Nanobody recognition of a Vibrio DUF1840 protein

A lone arginine sits on a helix at the binding site of this target, a DUF1840 domain-containing protein from Vibrio. The site also includes largely hydrophobic strands and a polar loop. All structures and binding changes described here were predicted by computation, and none was observed experimentally.

Target sequence: MLVIFSCKNHASVIMFGDIAQEMIRMMGHSGTVPSAILSPNIPEALEKLKSALENEKIQYLNNIETHEEDEGSEQPVSIFIRAYPLLELLNSAAEGECDVMWDTL

Starting nanobody: EVQLVESGGGLVQAGGSLRLSCAASGFTVSKLYMYWYRQAPGKQRVVVASINPNGIIDYSNSVKGRFTISRDNAKNTVYLQMNSLKPEDTAVYYCARVKTGKGGADLHWGQGTQVTVSS

Predicted complex (target, then binder):
Amino acid sequence: MLVIFSCKNHASVIMFGDIAQEMIRMMGHSGTVPSAILSPNIPEALEKLKSALENEKIQYLNNIETHEEDEGSEQPVSIFIRAYPLLELLNSAAEGECDVMWDTL
Amino acid sequence: EVQLVESGGGLVQAGGSLRLSCAASGFTVSKLYMYWYRQAPGKQRVVVASINPNGIIDYSNSVKGRFTISRDNAKNTVYLQMNSLKPEDTAVYYCARVKTGKGGADLHWGQGTQVTVSS
Repeated sequence: MLVIFSCKNHASVIMFGDIAQEMIRMMGHSGTVPSAILSPNIPEALEKLKSALENEKIQYLNNIETHEEDEGSEQPVSIFIRAYPLLELLNSAAEGECDVMWDTL
Repeated sequence: EVQLVESGGGLVQAGGSLRLSCAASGFTVSKLYMYWYRQAPGKQRVVVASINPNGIIDYSNSVKGRFTISRDNAKNTVYLQMNSLKPEDTAVYYCARVKTGKGGADLHWGQGTQVTVSS
């Protein structure tokens, strides 16, 4: 399935549903679809997502330095790149004090 | 005057390959979300591959490792390379584009192209 993230002041962002739910959980939400985060809570959700993604990036970089890394999982840099459009939408919603909603497409 | 025209479908033996094309007009493929969907007989239409404006590519688990989505911006065309085809891949394949705006999305479909994989 596809999930669409929407707010009034930014173009919507679309992801595959499993990736979207991972991002939603990183924001500190249950992962339920459809759902929303109200505007007062967007700054905290944005910071939680940024922190979770930064931790993934740091762990990936530490594994590269060992020269014996196993690549058996999704690359943390890849997930950070996939999250960037959602980060832009959340930042715009925080600045504009807009609710963020998501649903299946 | 948005148009999406799929081609390249046909009959192929299991293990074979096909390349689908989606020729687009009325919009620029590199600026929108582009999808391949398929609809098997008696089933709902499901997404199998995507490429977004940032060039991020995703696949459903059922086709990952076997199918490759790509685009040629000069030809305004999206492709689906299908390898290691199975009878379960038999479906009508649709190209779709999604134009996102503030608070919403606008979806357009092509006419579809039949892919039949014989065992």

Numbering runs sequentially along each chain. Each mutant was compared with the parent sequence, meaning the best design up to that point.

Y35F, in CDR1, ranked about level with the parent sequence. The binder's Tyr35 lay against target Leu2, and phenylalanine kept that contact while also reaching Ile14. The hydroxyl appeared dispensable, but the edit was not retained.

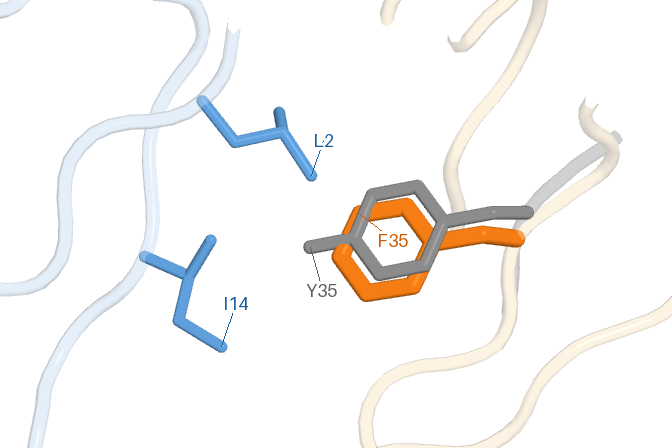
Y35F near target Leu2 and Ile14, with the old side chain gray, the new one orange and target residues blue. Here and below, any dashes link polar atoms that lie close in one sampled model; the text counts only contacts that most of the models share.

D58A, in CDR2, was predicted to diminish binding greatly. The binder's Asp58 had rested on target Phe16 and formed a salt bridge with the helical arginine, Arg82. Alanine offers neither the charge nor the reach, and the mutant could not be placed reliably.

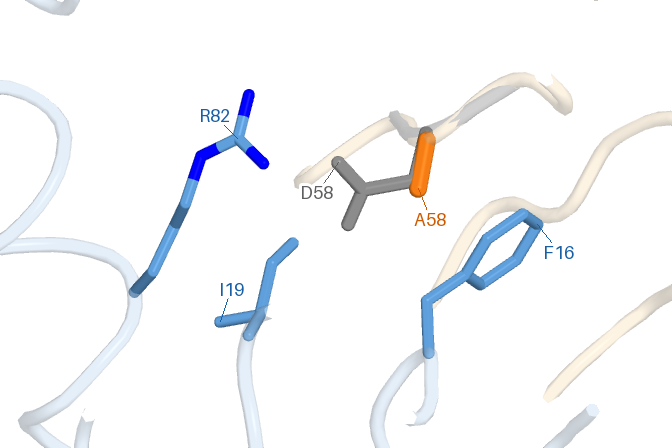
D58A overlaid on the parent pose, with target Phe16 and Arg82.

The calculation was indifferent to K102P in CDR3. The binder's Lys102 ran along target Lys8, Asn9 and His10, whereas proline met only His10. The extra loop contacts seemed to add little, although lysine stayed.

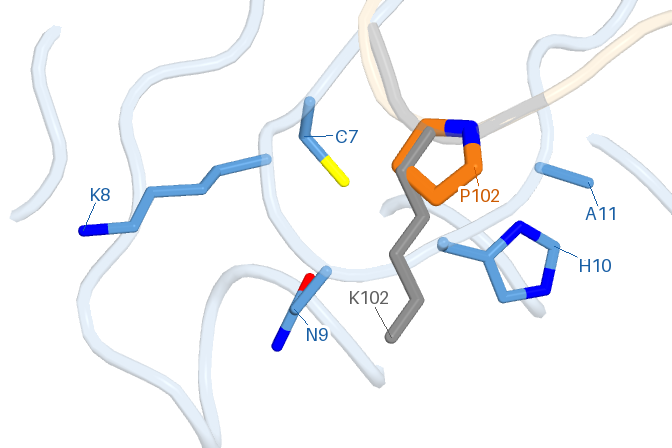
K102P beside the target loop from Cys7 to Ala11.

T100Q, also in CDR3, was strongly disfavored. The binder's Thr100 had fitted against target Ser12 and Ile14 and hydrogen-bonded to the Ser12 backbone. Glutamine gave no dependable structure, perhaps because it is too long for such close quarters.

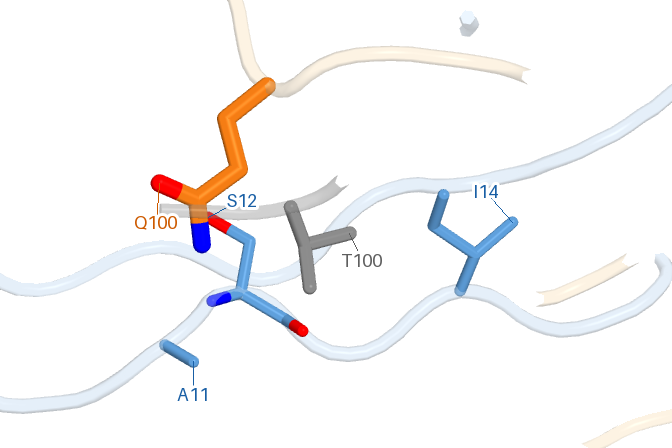
T100Q overlaid on the parent pose, with target Ser12 and Ile14.

The CDR3 mutant A105R ranked lower. The binder's Ala105 only grazed Ile4 and Leu105 of the target. Arginine left the binding geometry uncertain, and its charge may have suited those aliphatic neighbors poorly.

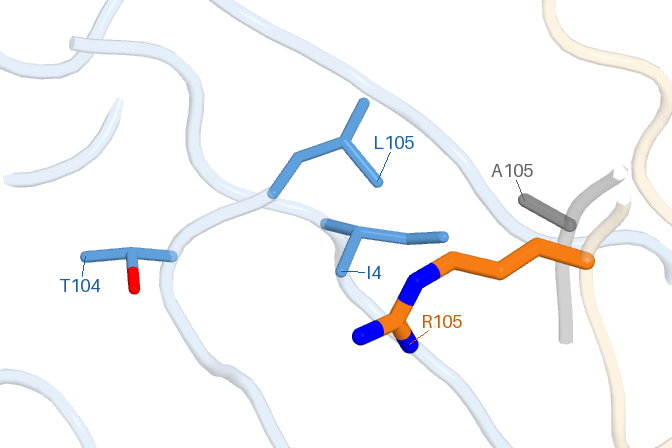
A105R with target Ile4, Thr104 and Leu105.

L32A/N52D/K102G, spanning all three CDRs, was computed to be highly unfavorable. Of the binder residues replaced, only Lys102 had steadily touched the target, along its polar loop. No convincing complex emerged, and the loss could not be assigned to one edit.

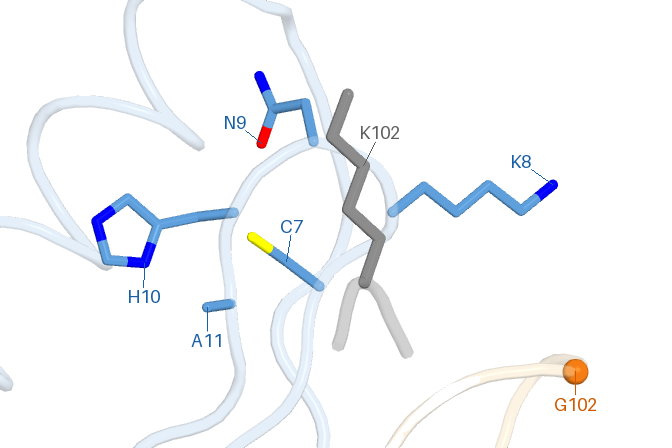
K102G overlaid on the parent pose, with target Lys8, Asn9 and His10.

D58I was expected to hurt badly. Isoleucine could in principle cover target Phe16 but cannot pair with Arg82, and its placement was unresolved. Together with the alanine mutant, this suggested that binder position 58 needed its carboxylate.

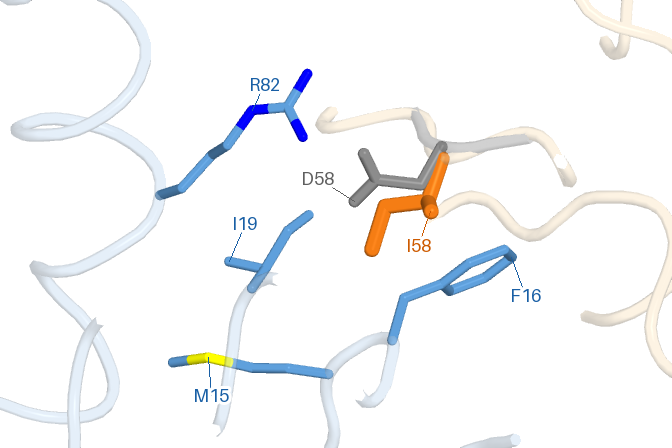
D58I overlaid on the parent pose, with target Phe16 and Arg82.

N54Y, in CDR2, was predicted to boost binding and entered the parent sequence. The binder's Asn54 had scarcely reached target Pro85, whereas tyrosine lay against it and hydrogen-bonded to Glu88. Binder Ile56 also gained contact with Pro85, and binder Asp58 with more of Arg82. Aromatic rings pair well with proline, so better coverage of the helix was a plausible cause.

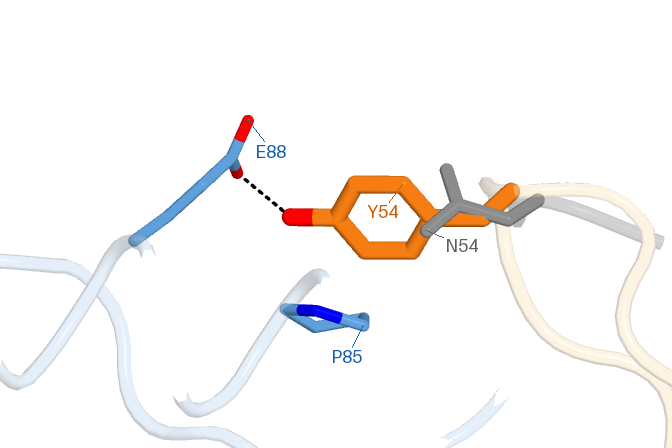
N54Y with target Pro85 and Glu88.

T100F ranked far below this new parent. Phenylalanine lacks the hydroxyl that threonine offered to the backbone of target Ser12, and its ring may have crowded Ile14. No trustworthy arrangement was found to confirm this.

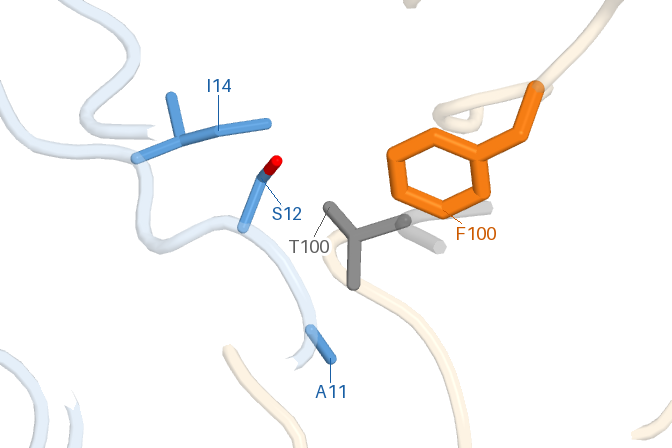
T100F overlaid on the parent pose, with target Ser12 and Ile14.

The calculation favored G101L in CDR3, and the edit was carried forward. Glycine and leucine made the same backbone hydrogen bonds to target Ser12, while the bond from binder Tyr54 to target Glu88 dropped out. These contacts did not explain the gain.

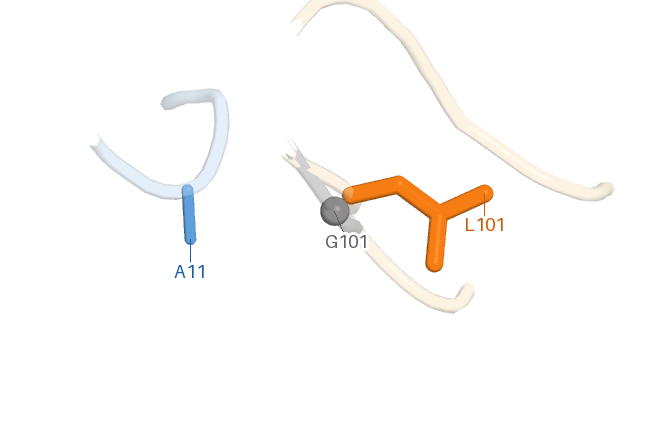
G101L beside target Ala11.

A105Y was expected to help, and it joined the parent sequence. Where alanine had only brushed target Ile4 and Leu105, tyrosine settled against both, probably burying more of their nonpolar surface. The hydrogen bond from binder Thr100 to the target Ser12 backbone, seen in the starting design, also reappeared.

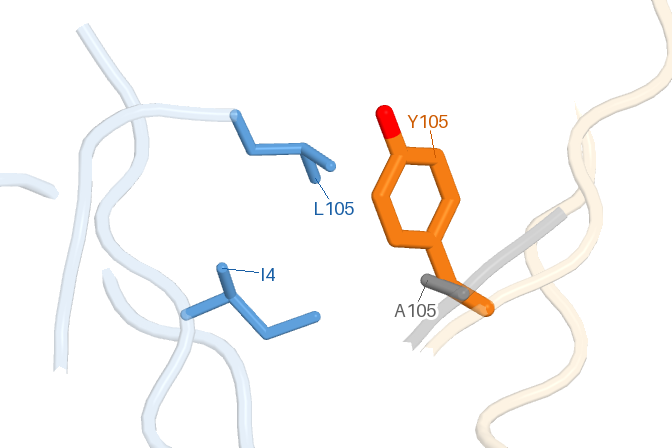
A105Y with target Ile4 and Leu105.

Y105I was predicted to diminish binding sharply. Isoleucine held on to target Leu105 but lost Ile4, and the backbone of binder Gly104 lost its hydrogen bond to target Ser12. Hydrophobicity alone seemed insufficient without the reach and flat shape of the ring.

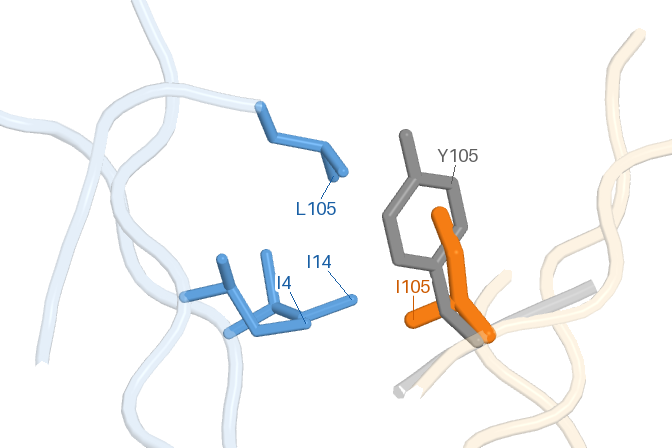
Y105I with target Ile4, Ile14 and Leu105.

Y54N/K102P/Y105A ranked much lower. Reverting both binder tyrosines left only glancing contact with target Pro85, Ile4 and Leu105, while proline again met just His10. Since K102P alone had been neutral and each tyrosine favorable, the reversions were the likely cause.

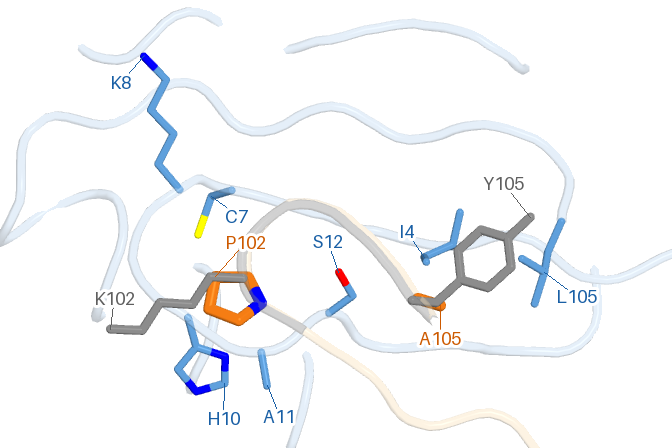
K102P and Y105A with target Ile4, His10 and Leu105.

Y33I/K102Y/Y105W was heavily disfavored by the calculation. In CDR1, the binder's Tyr33 had leaned on target Ile14 and hydrogen-bonded to its backbone, a bond that an isoleucine side chain cannot make. The other edits added bulk facing target His10 and Ile4. With no reliable model of the complex, the three effects could not be separated.

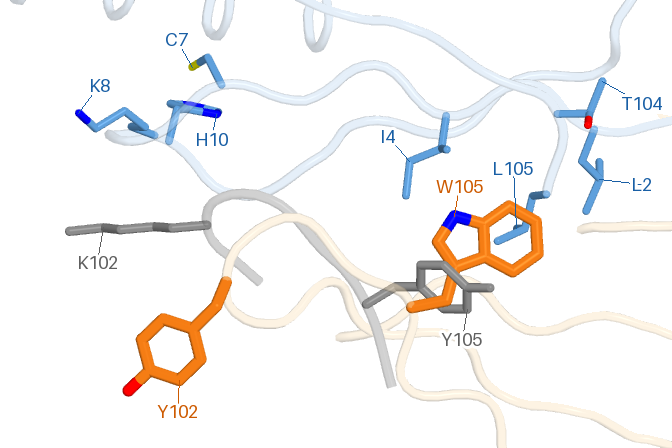
K102Y and Y105W overlaid on the parent pose, with target Ile4, His10 and Leu105.

Y35F/N52T/V98A was computed to be favorable and became the parent sequence. The binder's Phe35 added target Ile14 to its Leu2 contact, while Ala98 in CDR3 largely gave up valine's contact with Ile14. Position 52 in CDR2 made no lasting contact before or after. Packing around Ile14 may have adjusted, but Y35F alone had been neutral earlier, and no single edit could take the credit.

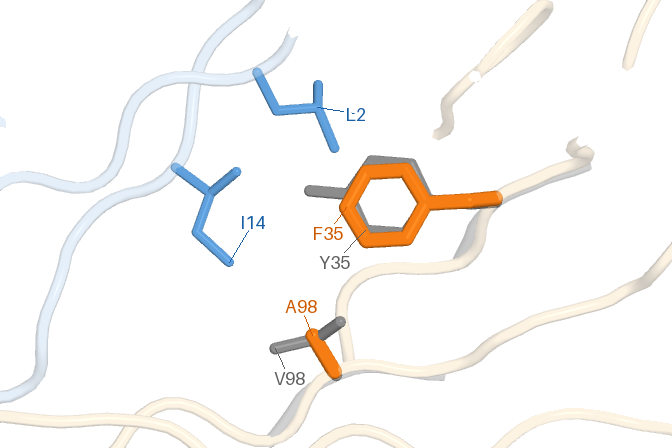
Y35F and V98A with target Leu2 and Ile14.

D58F/L101W/G104S was expected to hurt severely. It removed the charge that paired with target Arg82 and enlarged two CDR3 residues whose backbones had bonded to target Ser12. The binding mode became indeterminate. Earlier mutants made the loss of binder Asp58 a likely contributor, without clearing the other edits.

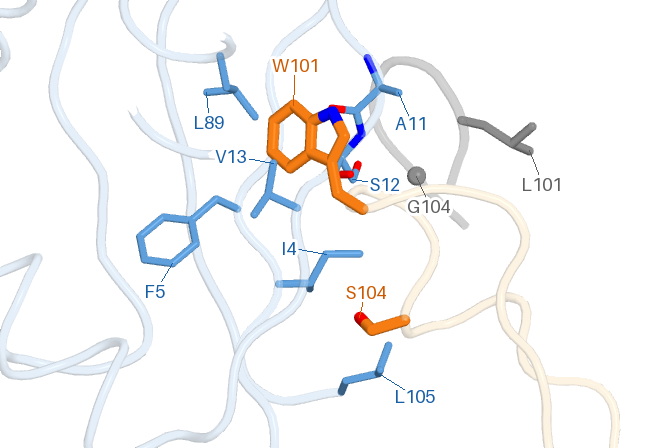
L101W and G104S overlaid on the parent pose, with target Ala11, Ser12 and Val13.

G103L, in CDR3, left the ranking essentially unchanged and was not adopted. Leucine preserved glycine's main-chain hydrogen bond with target Cys7 and added contact with Cys7 and Lys8, while binder Lys102 regained its contact with Lys8. More coverage of this loop brought no evident benefit.

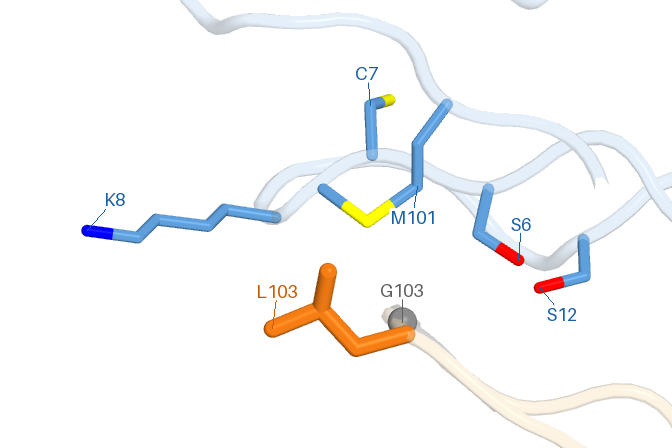
G103L with target Cys7, Lys8 and Ser12.

T100L ranked far lower. Leucine still touched target Ser12 and Ile14, but threonine's hydrogen bond was gone, as was the one from binder Tyr33 to the Ile14 backbone. As with glutamine and phenylalanine, a larger residue seemed unable to replace a compact one bearing a hydroxyl.

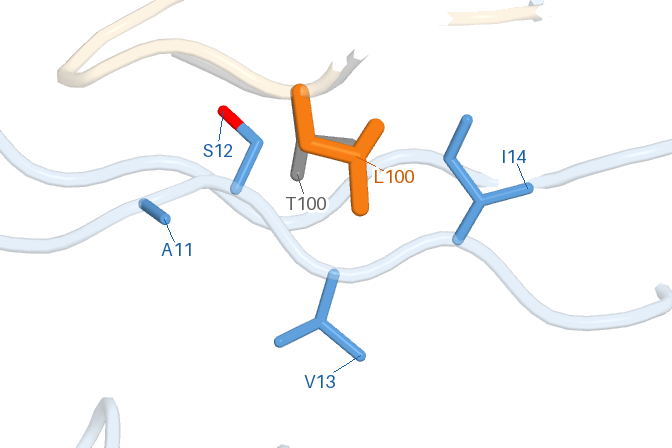
T100L with target Ser12, Val13 and Ile14.

The best design overall carried Y35F/N52T/N54Y/V98A/G101L/A105Y. It ranked far higher than the starting nanobody, and its interface was predicted with confidence.

Final sequence: EVQLVESGGGLVQAGGSLRLSCAASGFTVSKLYMFWYRQAPGKQRVVVASITPYGIIDYSNSVKGRFTISRDNAKNTVYLQMNSLKPEDTAVYYCARAKTLKGGYDLHWGQGTQVTVSS

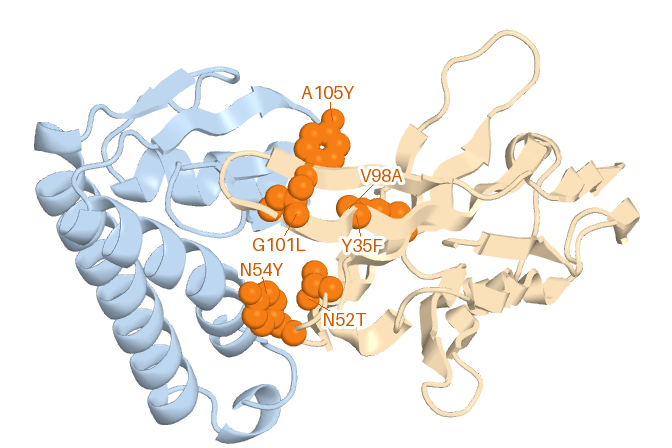
The whole final complex, with the target pale blue, the binder pale orange and side chains that differ from the start as orange spheres.

The predictions favored a binder with two polar anchors: aspartate at 58, paired with target Arg82, and threonine at 100, bonded to the target Ser12 backbone. They also favored tyrosine at 54, over target Pro85, and at 105, across target Ile4 and Leu105. Leucine was preferred to glycine at 101 for reasons the contacts did not reveal, and Phe35, Thr52 and Ala98 were favored as a set.

In the modelled interface, binder Tyr33, Phe35, Ser50 and framework Val47 covered the hydrophobic patch of target Leu2, Ile14 and Phe16, while binder Ile56 met target Ile81 and Arg82. The CDR3 backbone at 101, 103 and 104 bonded to target Ser12 and Cys7, and positions 102 and 103 each tolerated the single edit tried. The calculations argued against nonpolar residues at 58, larger residues at 100, and arginine, isoleucine or a return to alanine at 105. Replacing Tyr33 also looked risky, though it was tested only alongside other edits.